Substitutions at the interface of a nanobody designed against a Lysobacter integron gene cassette protein

The nanobody covers a mixed surface on its target, an integron gene cassette protein from Lysobacter. The site comprises a strand with accessible backbone groups, a helix bearing hydrophobic side chains, and a neighbouring patch of charged and aromatic residues. All structures and effects on binding described here are computed, and none has been measured. Residues are numbered sequentially along each chain, not by an antibody scheme.

Target sequence: MNLRTAALTLLFVTGAAGAEAPAKVAADSYGLSKEQAVEVCKPRGEHEYLARLVCPDSEHATFERSGNFGERTPLPDDLSDDATNRLIEDMMGYKALQPGEADYHIVDGYEVACGETKIRVYLDMYHCDAPRPTRAPAGFSIIN

Starting nanobody: EVQLVESGGGLVQAGGSLRLSCVASGIDLGIYAMAWYRQPPGNERDWVATISISGIRYADSVKGRFTVSRDNAKNTLYLQMNSLEPEDTATYYCWDFYHQIWGQGTLVTVSS

Modelled complex:
């Protein structure tokens, strides 16, 4: 019996170990982190998605591009120049990722406003082989 | 219309320096991911460097010798090239990832 686990399980509600790195920050950050960028095709796909977002007051959100935010996930330290060039060339061509490939796409950010409230939404415009997304980031609903 | 115009190429002796410019019009350069590429004579274009809001990444072949910067007031991206080698001979292009456009290129020739 792991006495520490049992006692910390009694305290697990307090989160000594349960406060571990929010490993998947992920579940609650759809469109609100680079890692969970909304996956669309090309700049038109970004605008189409953003135009479907609806604020809590039932008005359409407004949006303005705030810039690029670098790679969706960090590139490995040891990536060769040849491998880097291939990733960039594949991105330029909107080539679909192979199963199991990491997604190193450059991510765009948009400032999305509901009145005075502004939230940055992240999009990855290099996913041209999947259906358009139907999920909204937290704080929005979406017209499908 | 979005346009990119490279300049600053020329003939330089090995060990020398050049600064290339890429002037953008029709966009605010400071909020787009940009890259420098080069095409050696008779070869494919090779990536040189990428600049984004998050930072700058260089090809290993140029790291420590080349520096990217931008001047948002002039809407210009720069490539400072030091310690030039004959293998750096190429036409240099800037690239805009969002609009998927190239400049026309500027030729750099490094003589031994």
């Amino acid at each position: 019996m792991n006495l520490r686990t049992a006692a910390l399980t009694l305290l697990f509600v307090t989160g000594a170990a349960g406060a571990e790195a929010p490993a998947k920050v992920a579940a609650d950050s759809y469109g609100l982190s680079k890692e969970q960028a909304v996956e669309v095709c090309k700049p038109r796909g970004e605008h189409e998605y953003l135009a479907r977002l609806v604020c809590p007051d039932s008005e359409h959100a407004t949006f303005e591009r705030s810039g690029n935010f670098g790679e969706r996930t960090p590139l490995p330290d040891d990536l060769s120049d040849d491998a880097t060039n291939r990733l960039i060339e594949d991105m330029m061509g909107y080539k679909a990722l192979q199963p199991g490939e990491a997604d190193y796409h450059i991510v765009d950010g948009y400032e999305v406003a509901c009145g005075e409230t502004k939230i940055r939404v992240y999009l990855d415009m290099y996913h041209c082989d999947a259906p358009r997304p139907t999920r909204a980031p937290a704080g929005f609903s979406i017209i499908n | 219309e979005v346009q990119l115009v490279e300049s600053g190429g020329g003939l330089v002796q090995a060990g020398g320096s050049l600064r290339l410019s890429c002037v953008a019009s029709g966009i605010d350069l400071g909020i787009y991911a940009m890259a420098w590429y080069r095409q050696p004579p008779g070869n494919e274009r090779d990536w040189v460097a990428t600049i984004s809001i998050s930072g700058i990444r260089y090809a290993d072949s140029v790291k420590g010798r080349f520096t990217v910067s931008r001047d948002n007031a002039k809407n210009t991206l720069y490539l400072q090239m030091n310690s030039l080698e004959p293998e750096d001979t190429a036409t240099y292009y800037c690239w805009d990832f969002y609009h998927q456009i190239w400049g026309q290129g500027t030729l750099v020739t490094v003589s031994s």

In the starting model, the binder's CDR1 and CDR2 loops lie along the target strand from Arg65 to Phe69. Framework residues Tyr37, Trp47 and Trp102 cover the target helix around Ile88 and Met92, while CDR3 reaches from that helix to the patch around target Glu46 and Tyr110. Each mutant is made from, and compared with, the best design so far, called the reference.

The CDR1 mutant Y32H ranks far higher than the starting design. Tyr32 rests against target Arg65 and makes a backbone hydrogen bond to target Asn68, whereas His32 hydrogen-bonds to Arg65. Binder Ile31 gives up its backbone bond to Arg65 and settles against target Ser66 and Gly67, and binder Tyr37 gains a hydrogen bond to target Asn85. The smaller ring, which can accept a hydrogen bond when neutral, probably lets the loop fit the strand more closely. This mutant becomes the reference.

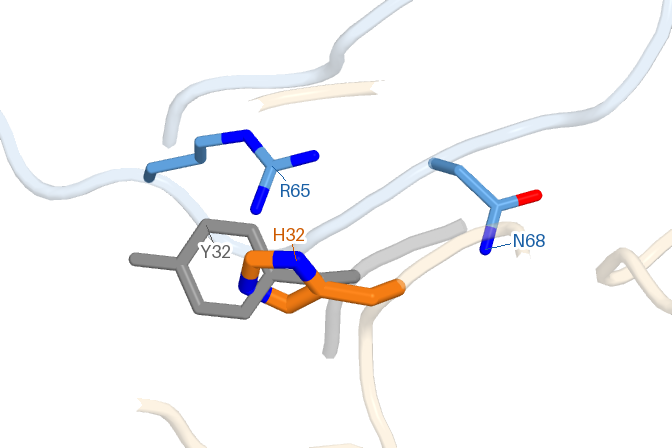
Y32H beside target Arg65 and Asn68, with the old side chain in gray, the new one in orange and target residues in blue. Each close-up shows one of several predicted models, with close polar atoms joined by dashes; the description keeps to bonds found in a majority of the models.

With R57Y in CDR2, the nanobody is predicted to bind much worse. Arg57 lies against target Leu75, but the mutant cannot be placed reliably, so the contacts of the tyrosine are unknown. A rigid ring may fit poorly where a flexible, positively charged side chain lay.

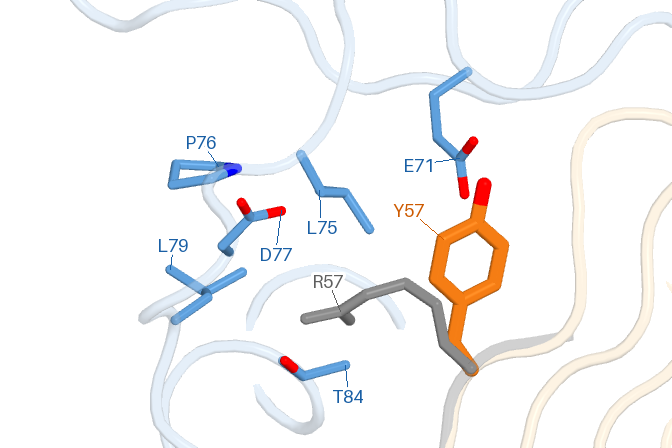
R57Y overlaid on the reference pose, near target Glu71, Leu75, Asp77 and Thr84.

The CDR3 mutation Y98I underperforms in silico by a wide margin. Tyr98 contacts target Pro43, Arg65, Asp108 and Met125 and hydrogen-bonds to target Tyr110. No dependable pose emerges for the mutant. Isoleucine lacks the reach, flat ring and hydroxyl of tyrosine, any of which could matter in this partly polar patch.

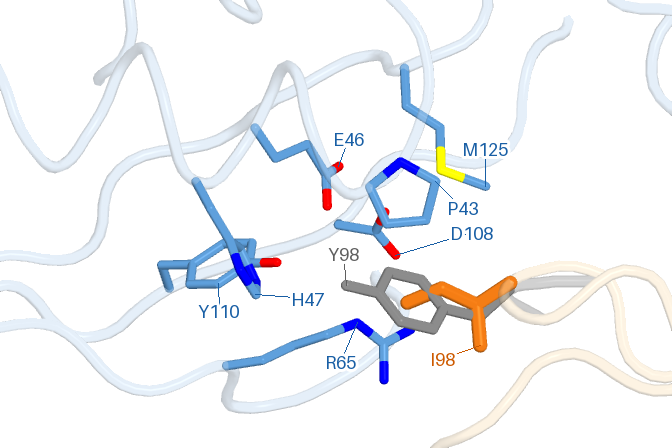
Y98I superimposed on the reference pose, among target Pro43, Arg65, Tyr110 and Met125.

The modelled interface deteriorates sharply with Q100D, also in CDR3. Gln100 lies against target Met92 and Tyr94, hydrogen-bonding to Tyr94 and the backbone of target Met91. Asp100 only grazes Tyr94, the pose shifts, and binder Ile31 loses its backbone pairing with target Asn68. Aspartate is shorter and charged, and its side chain cannot donate a hydrogen bond, which plausibly makes it a poor substitute here.

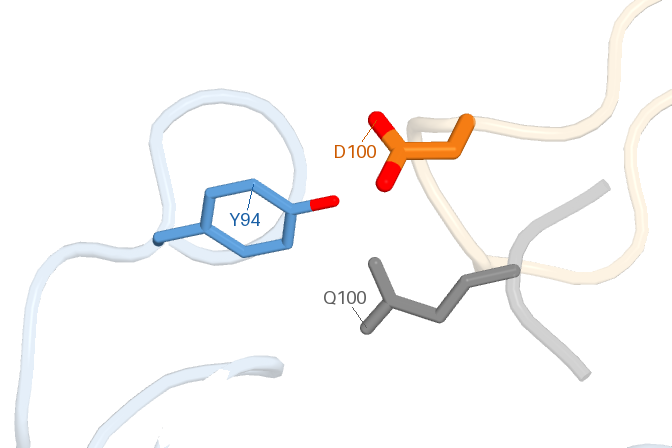
Q100D beside target Tyr94, with the previous binder laid onto the new pose.

The CDR2 double mutant S52N/I53L outperforms the reference in silico. Ser52 scarcely reaches the target, whereas Asn52 rests against target Asn68. Leu53 keeps the contacts of Ile53 with target Asn68 and Phe69, adds target Gly67, and pairs backbone to backbone with Asn68. Binder Ser54 gains a hydrogen bond to the Phe69 backbone, although binder Ile31 loses part of its bonding to Asn68 and binder Ala33 leaves target Ile106. A closer fit along the strand may explain the gain, but neither mutation can be credited alone. Both join His32 in the new reference.

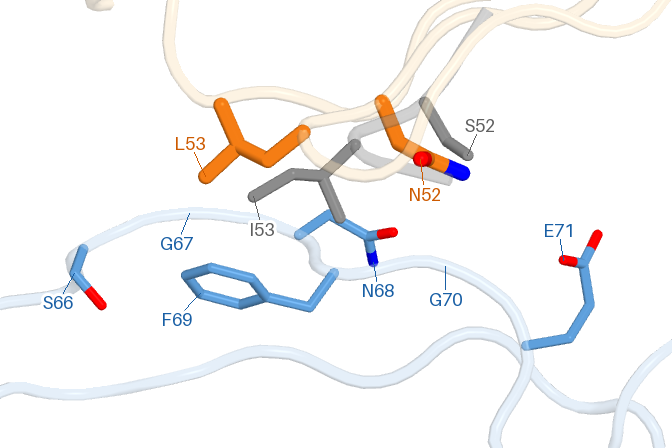
S52N and I53L along target residues Ser66 to Glu71.

Combining R57Q in CDR2 with F97Y in CDR3 gives a mutant that ranks far lower. In the reference, Arg57 touches target Leu75 and hydrogen-bonds to target Thr84, while Phe97 sits against target Ile88 and Ile106. The mutant has no trustworthy pose. It removes a charge at one site and adds a hydroxyl at a hydrophobic one, and this comparison cannot separate the effects.

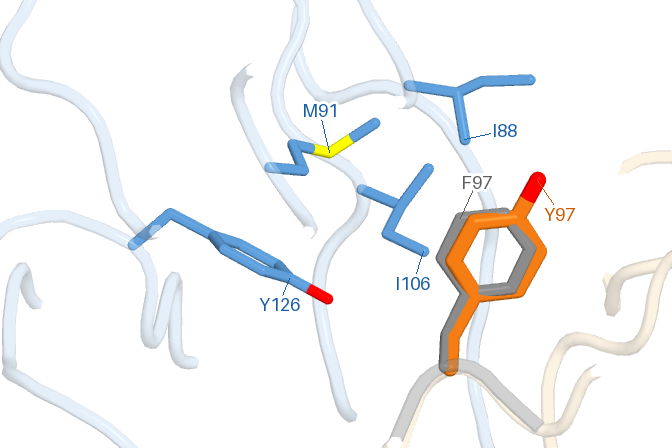
F97Y in the double mutant, overlaid on the reference pose near target Ile88, Met91, Ile106 and Tyr126.

The CDR2 pair L53Q/R57Y is predicted to bind much worse. Leu53 normally lines target Gly67 to Phe69, and Arg57 meets target Leu75 and Thr84, but the placement of their replacements is uncertain. R57Y is already damaging alone in an earlier reference and may account for the result, so little can be concluded about Gln53.

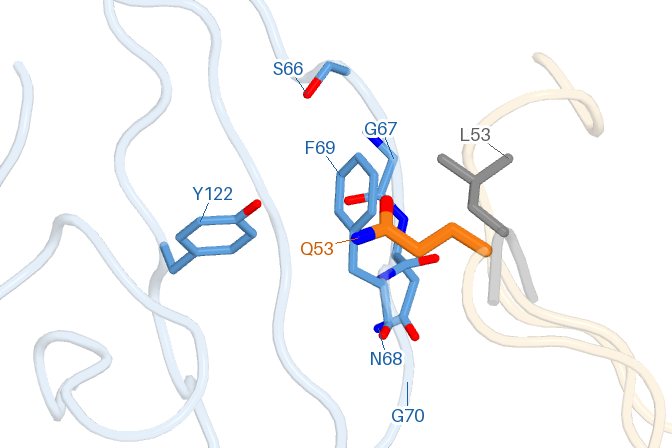
L53Q in the double mutant, laid onto the reference pose beside target Ser66 to Gly70 and Tyr122.

With Y98P, the modelled interface deteriorates severely. In the current reference, Tyr98 hydrogen-bonds to target Glu46, His47 and Tyr110 as well as touching target Pro43, Arg65, Asp108 and Met125. Proline retains only the Met125 contact. The binder moves and, despite some new contacts along the strand, its His32 loses the bond to Arg65. Loss of the long aromatic side chain is a likely cause, and proline may also constrain the loop.

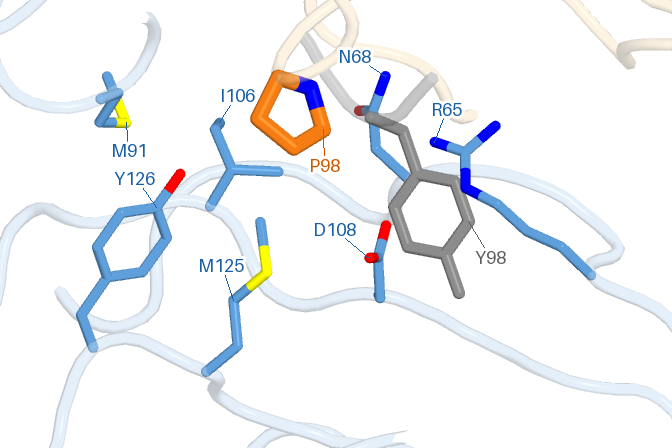
Y98P near target Arg65, Asp108 and Met125, with the previous binder laid onto the new pose.

A mutant carrying A33M in CDR1 and F97S in CDR3 greatly underperforms in silico. Ala33 sits against target Asn68 and Phe97 against target Ile88 and Ile106, while the mutant yields no reliable arrangement. Methionine could crowd the strand and serine could leave the isoleucines uncovered, but their separate contributions are unresolved.

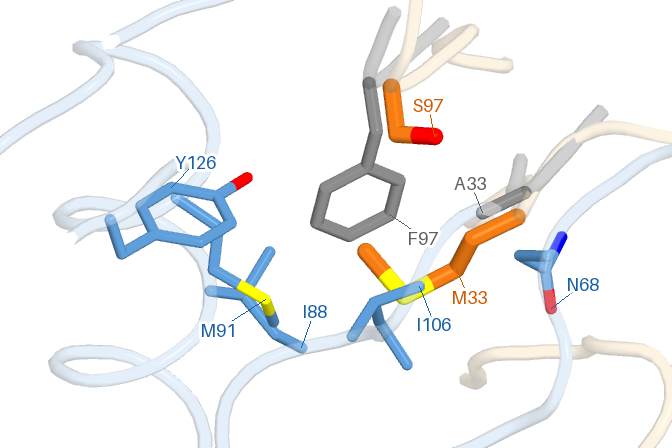
A33M and F97S with target Asn68, Ile88, Met91, Ile106 and Tyr126.

N52M ranks far below the reference. Asn52 rests on target Asn68, whereas methionine only brushes target Glu71, Leu75 and Ile106. Binder Ile31 loses its contacts with target Ser66 and Gly67 and its backbone pairing with Asn68. New contacts from binder Ser54 to Glu71 and binder Phe97 to target Met91 evidently do not compensate. The longer, nonpolar side chain appears to disturb the seating of the adjacent CDR1.

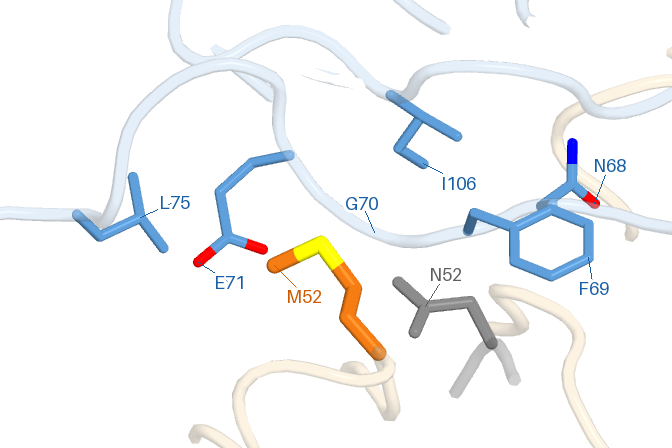
N52M near target Asn68, Glu71, Leu75 and Ile106.

Pairing N52M with F97M also gives a nanobody predicted to bind much worse. Met52 touches target Ile106 instead of target Asn68, while Met97 keeps the contacts of phenylalanine with target Ile88 and Ile106. The losses lie along the target strand, where binder Ala33 leaves Asn68 and binder Leu53 and Ser54 lose their hydrogen bonds to the backbone. Because N52M is harmful alone, this mutant does not establish whether Met97 is tolerated.

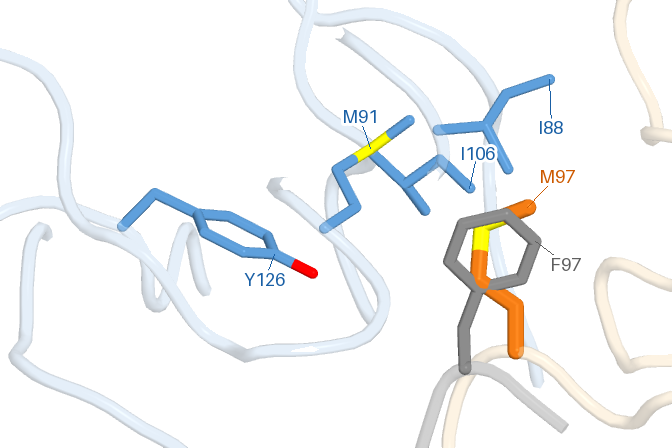
F97M in the double mutant, among target Ile88, Met91, Ile106 and Tyr126.

The single mutation A33S ranks lower than the reference. Alanine and serine both lie against target Asn68, so the contacts do not explain the difference. One possibility is that the added hydroxyl is partly shielded from water without gaining a partner.

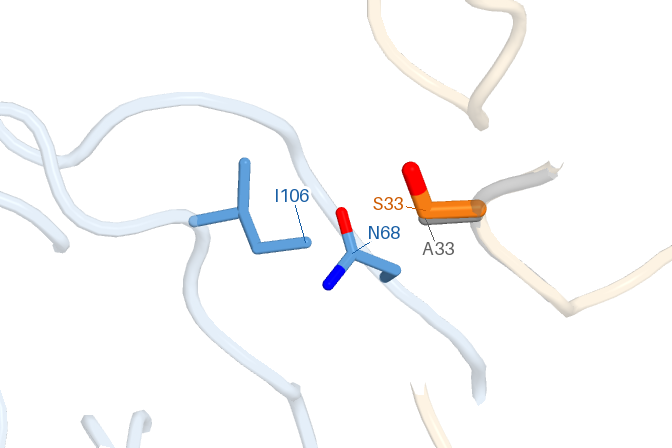
A33S beside target Asn68 and Ile106.

Y98F underperforms markedly in silico. Removing the hydroxyl eliminates the hydrogen bonds to target Glu46, His47 and Tyr110. Phe98 lies instead against target Arg65, Gly67 and Asn68, with a backbone hydrogen bond to Arg65. Binder His32 loses its own bond to Arg65, and binder Asn52 and Leu53 lose strand contacts. The hydroxyl thus seems to hold the ring in the polar patch, which may in turn keep the other loops in register.

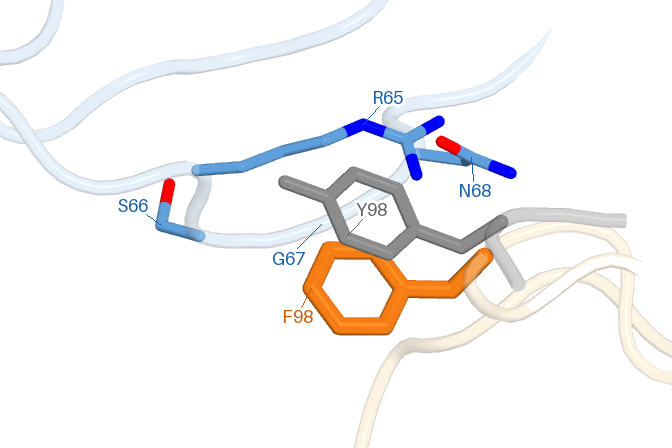
Y98F near target Arg65 to Asn68, with the previous binder laid onto the new pose.

With N52Y, the modelled interface deteriorates greatly. Tyrosine exchanges the contact of Asn52 with target Asn68 for contacts with target Gly70, Glu71 and Ile106. Meanwhile, binder Ile31 no longer rests on target Gly67, binder Leu53 on Asn68, or binder Tyr98 on target Pro43. As with methionine, a large side chain at position 52 seems to find new neighbours at the expense of the surrounding fit.

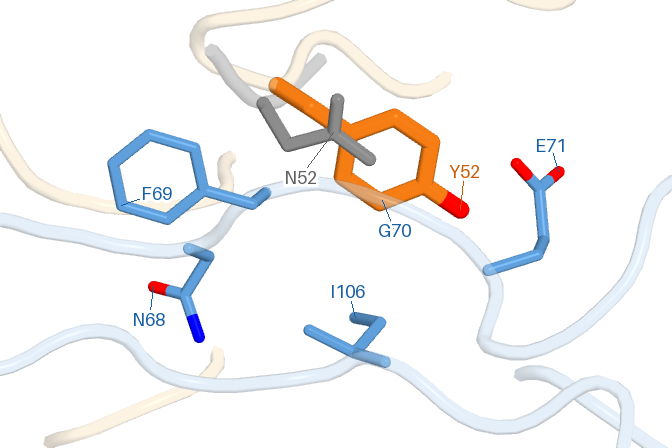
N52Y beside target Asn68 to Glu71 and Ile106.

The double mutant I31R/L53W, altered in CDR1 and CDR2, ranks far lower. Both original residues lie against target Gly67 and pair with the backbone of target Asn68. The mutant's position is too uncertain to assign contacts. Bulkier side chains might prevent the close approach that backbone pairing requires, although neither mutation is examined alone.

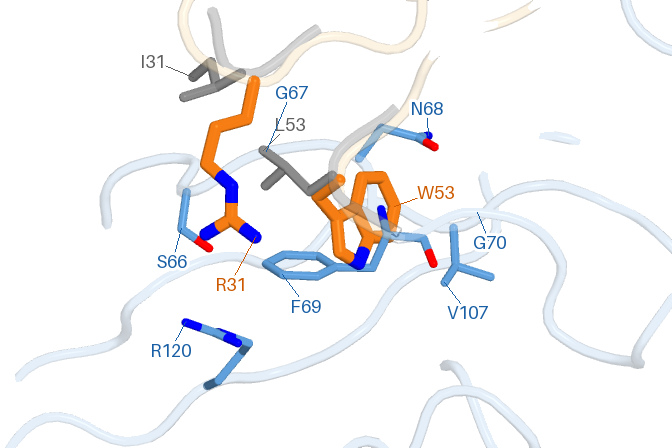
I31R and L53W overlaid on the reference pose, near target Ser66 to Gly70, Val107 and Arg120.

F97W is predicted to bind far worse than the reference. Phe97 fits against target Ile88 and Ile106, but no credible pose is obtained with tryptophan. The larger indole may not fit this hydrophobic space, suggesting that aromatic character alone is insufficient.

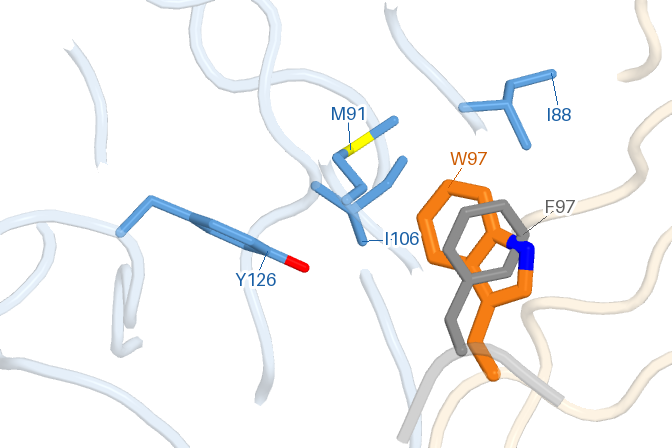
F97W with target Ile88, Met91, Ile106 and Tyr126.

At the neighbouring CDR3 position, Y98W ranks far lower than the reference. Of the contacts made by Tyr98, tryptophan keeps only that with target Arg65, and the hydrogen bonds to target Glu46, His47 and Tyr110 disappear. Binder His32, Asn52 and Ser54 also lose interactions with the strand. The indole apparently cannot reproduce the shape of tyrosine or the position of its hydroxyl.

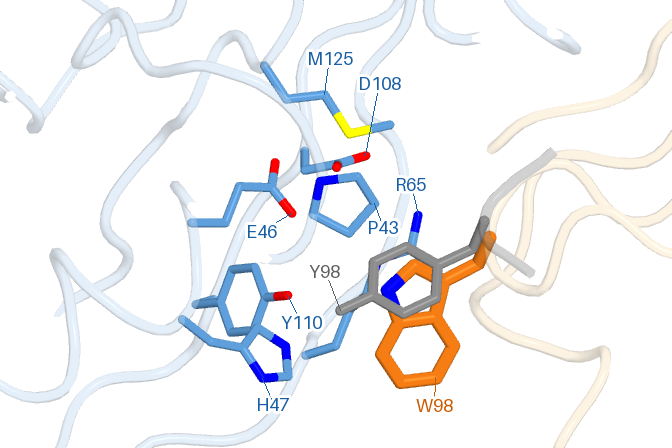
Y98W among target Glu46, His47, Arg65, Tyr110 and Met125.

On its own, F97Y strongly underperforms in silico. Tyr97 keeps the contact with target Ile106, trades target Ile88 for Met91, and makes a backbone hydrogen bond to target Tyr126. Around target Asn68, binder Asn52 loses contact and binder Leu53 loses its backbone pairing, although other hydrogen bonds form there. The hydroxyl probably displaces the ring from its hydrophobic seat. This mutation could by itself account for the result of R57Q/F97Y, leaving the effect of Gln57 unknown.

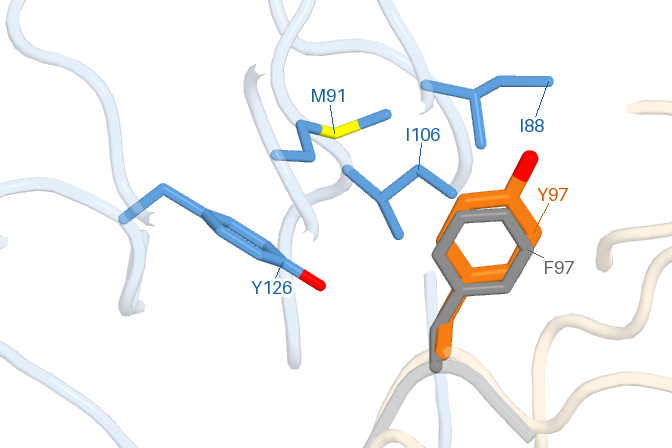
F97Y with target Ile88, Met91, Ile106 and Tyr126.

The best design overall carries Y32H, S52N and I53L. It ranks far higher than the starting nanobody, and its interface is predicted with confidence.

Final nanobody: EVQLVESGGGLVQAGGSLRLSCVASGIDLGIHAMAWYRQPPGNERDWVATINLSGIRYADSVKGRFTVSRDNAKNTLYLQMNSLEPEDTATYYCWDFYHQIWGQGTLVTVSS

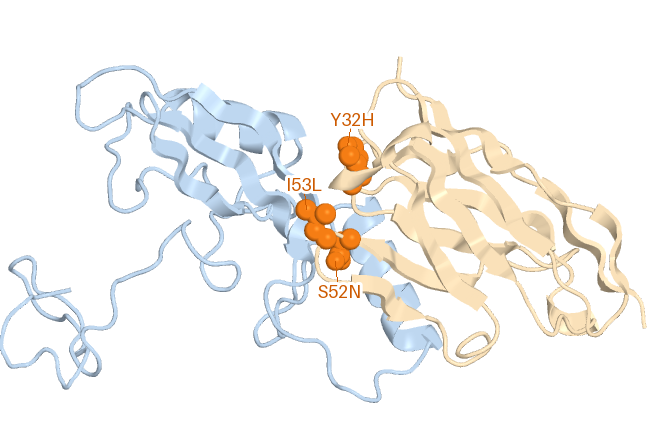
The final complex, with the target in pale blue, the binder in pale orange and side chains that differ from the start as orange spheres.

Along the target strand from Arg65 to Phe69, the predictions favor a close fit, with binder Ile31 and Leu53 pairing with the Asn68 backbone and binder Ser54 bonding to that of Phe69. They favor histidine at binder position 32 to engage Arg65, alanine at 33, and a compact asparagine at 52 together with leucine at 53. In CDR3, the preferred residues are phenylalanine at 97 against target Ile88 and Ile106, tyrosine at 98 to reach target Glu46, His47 and Tyr110, and glutamine at 100 beside target Tyr94. Binder Arg57 is best retained near target Leu75 and Thr84. Binder Tyr37, Trp47, Trp95 and Trp102 cover the target helix, although no mutant tests them. The predictions disfavor large side chains at binder position 52, serine at 33, tyrosine at 57, aspartate at 100, a larger or hydroxylated ring at 97, and every replacement tried for Tyr98.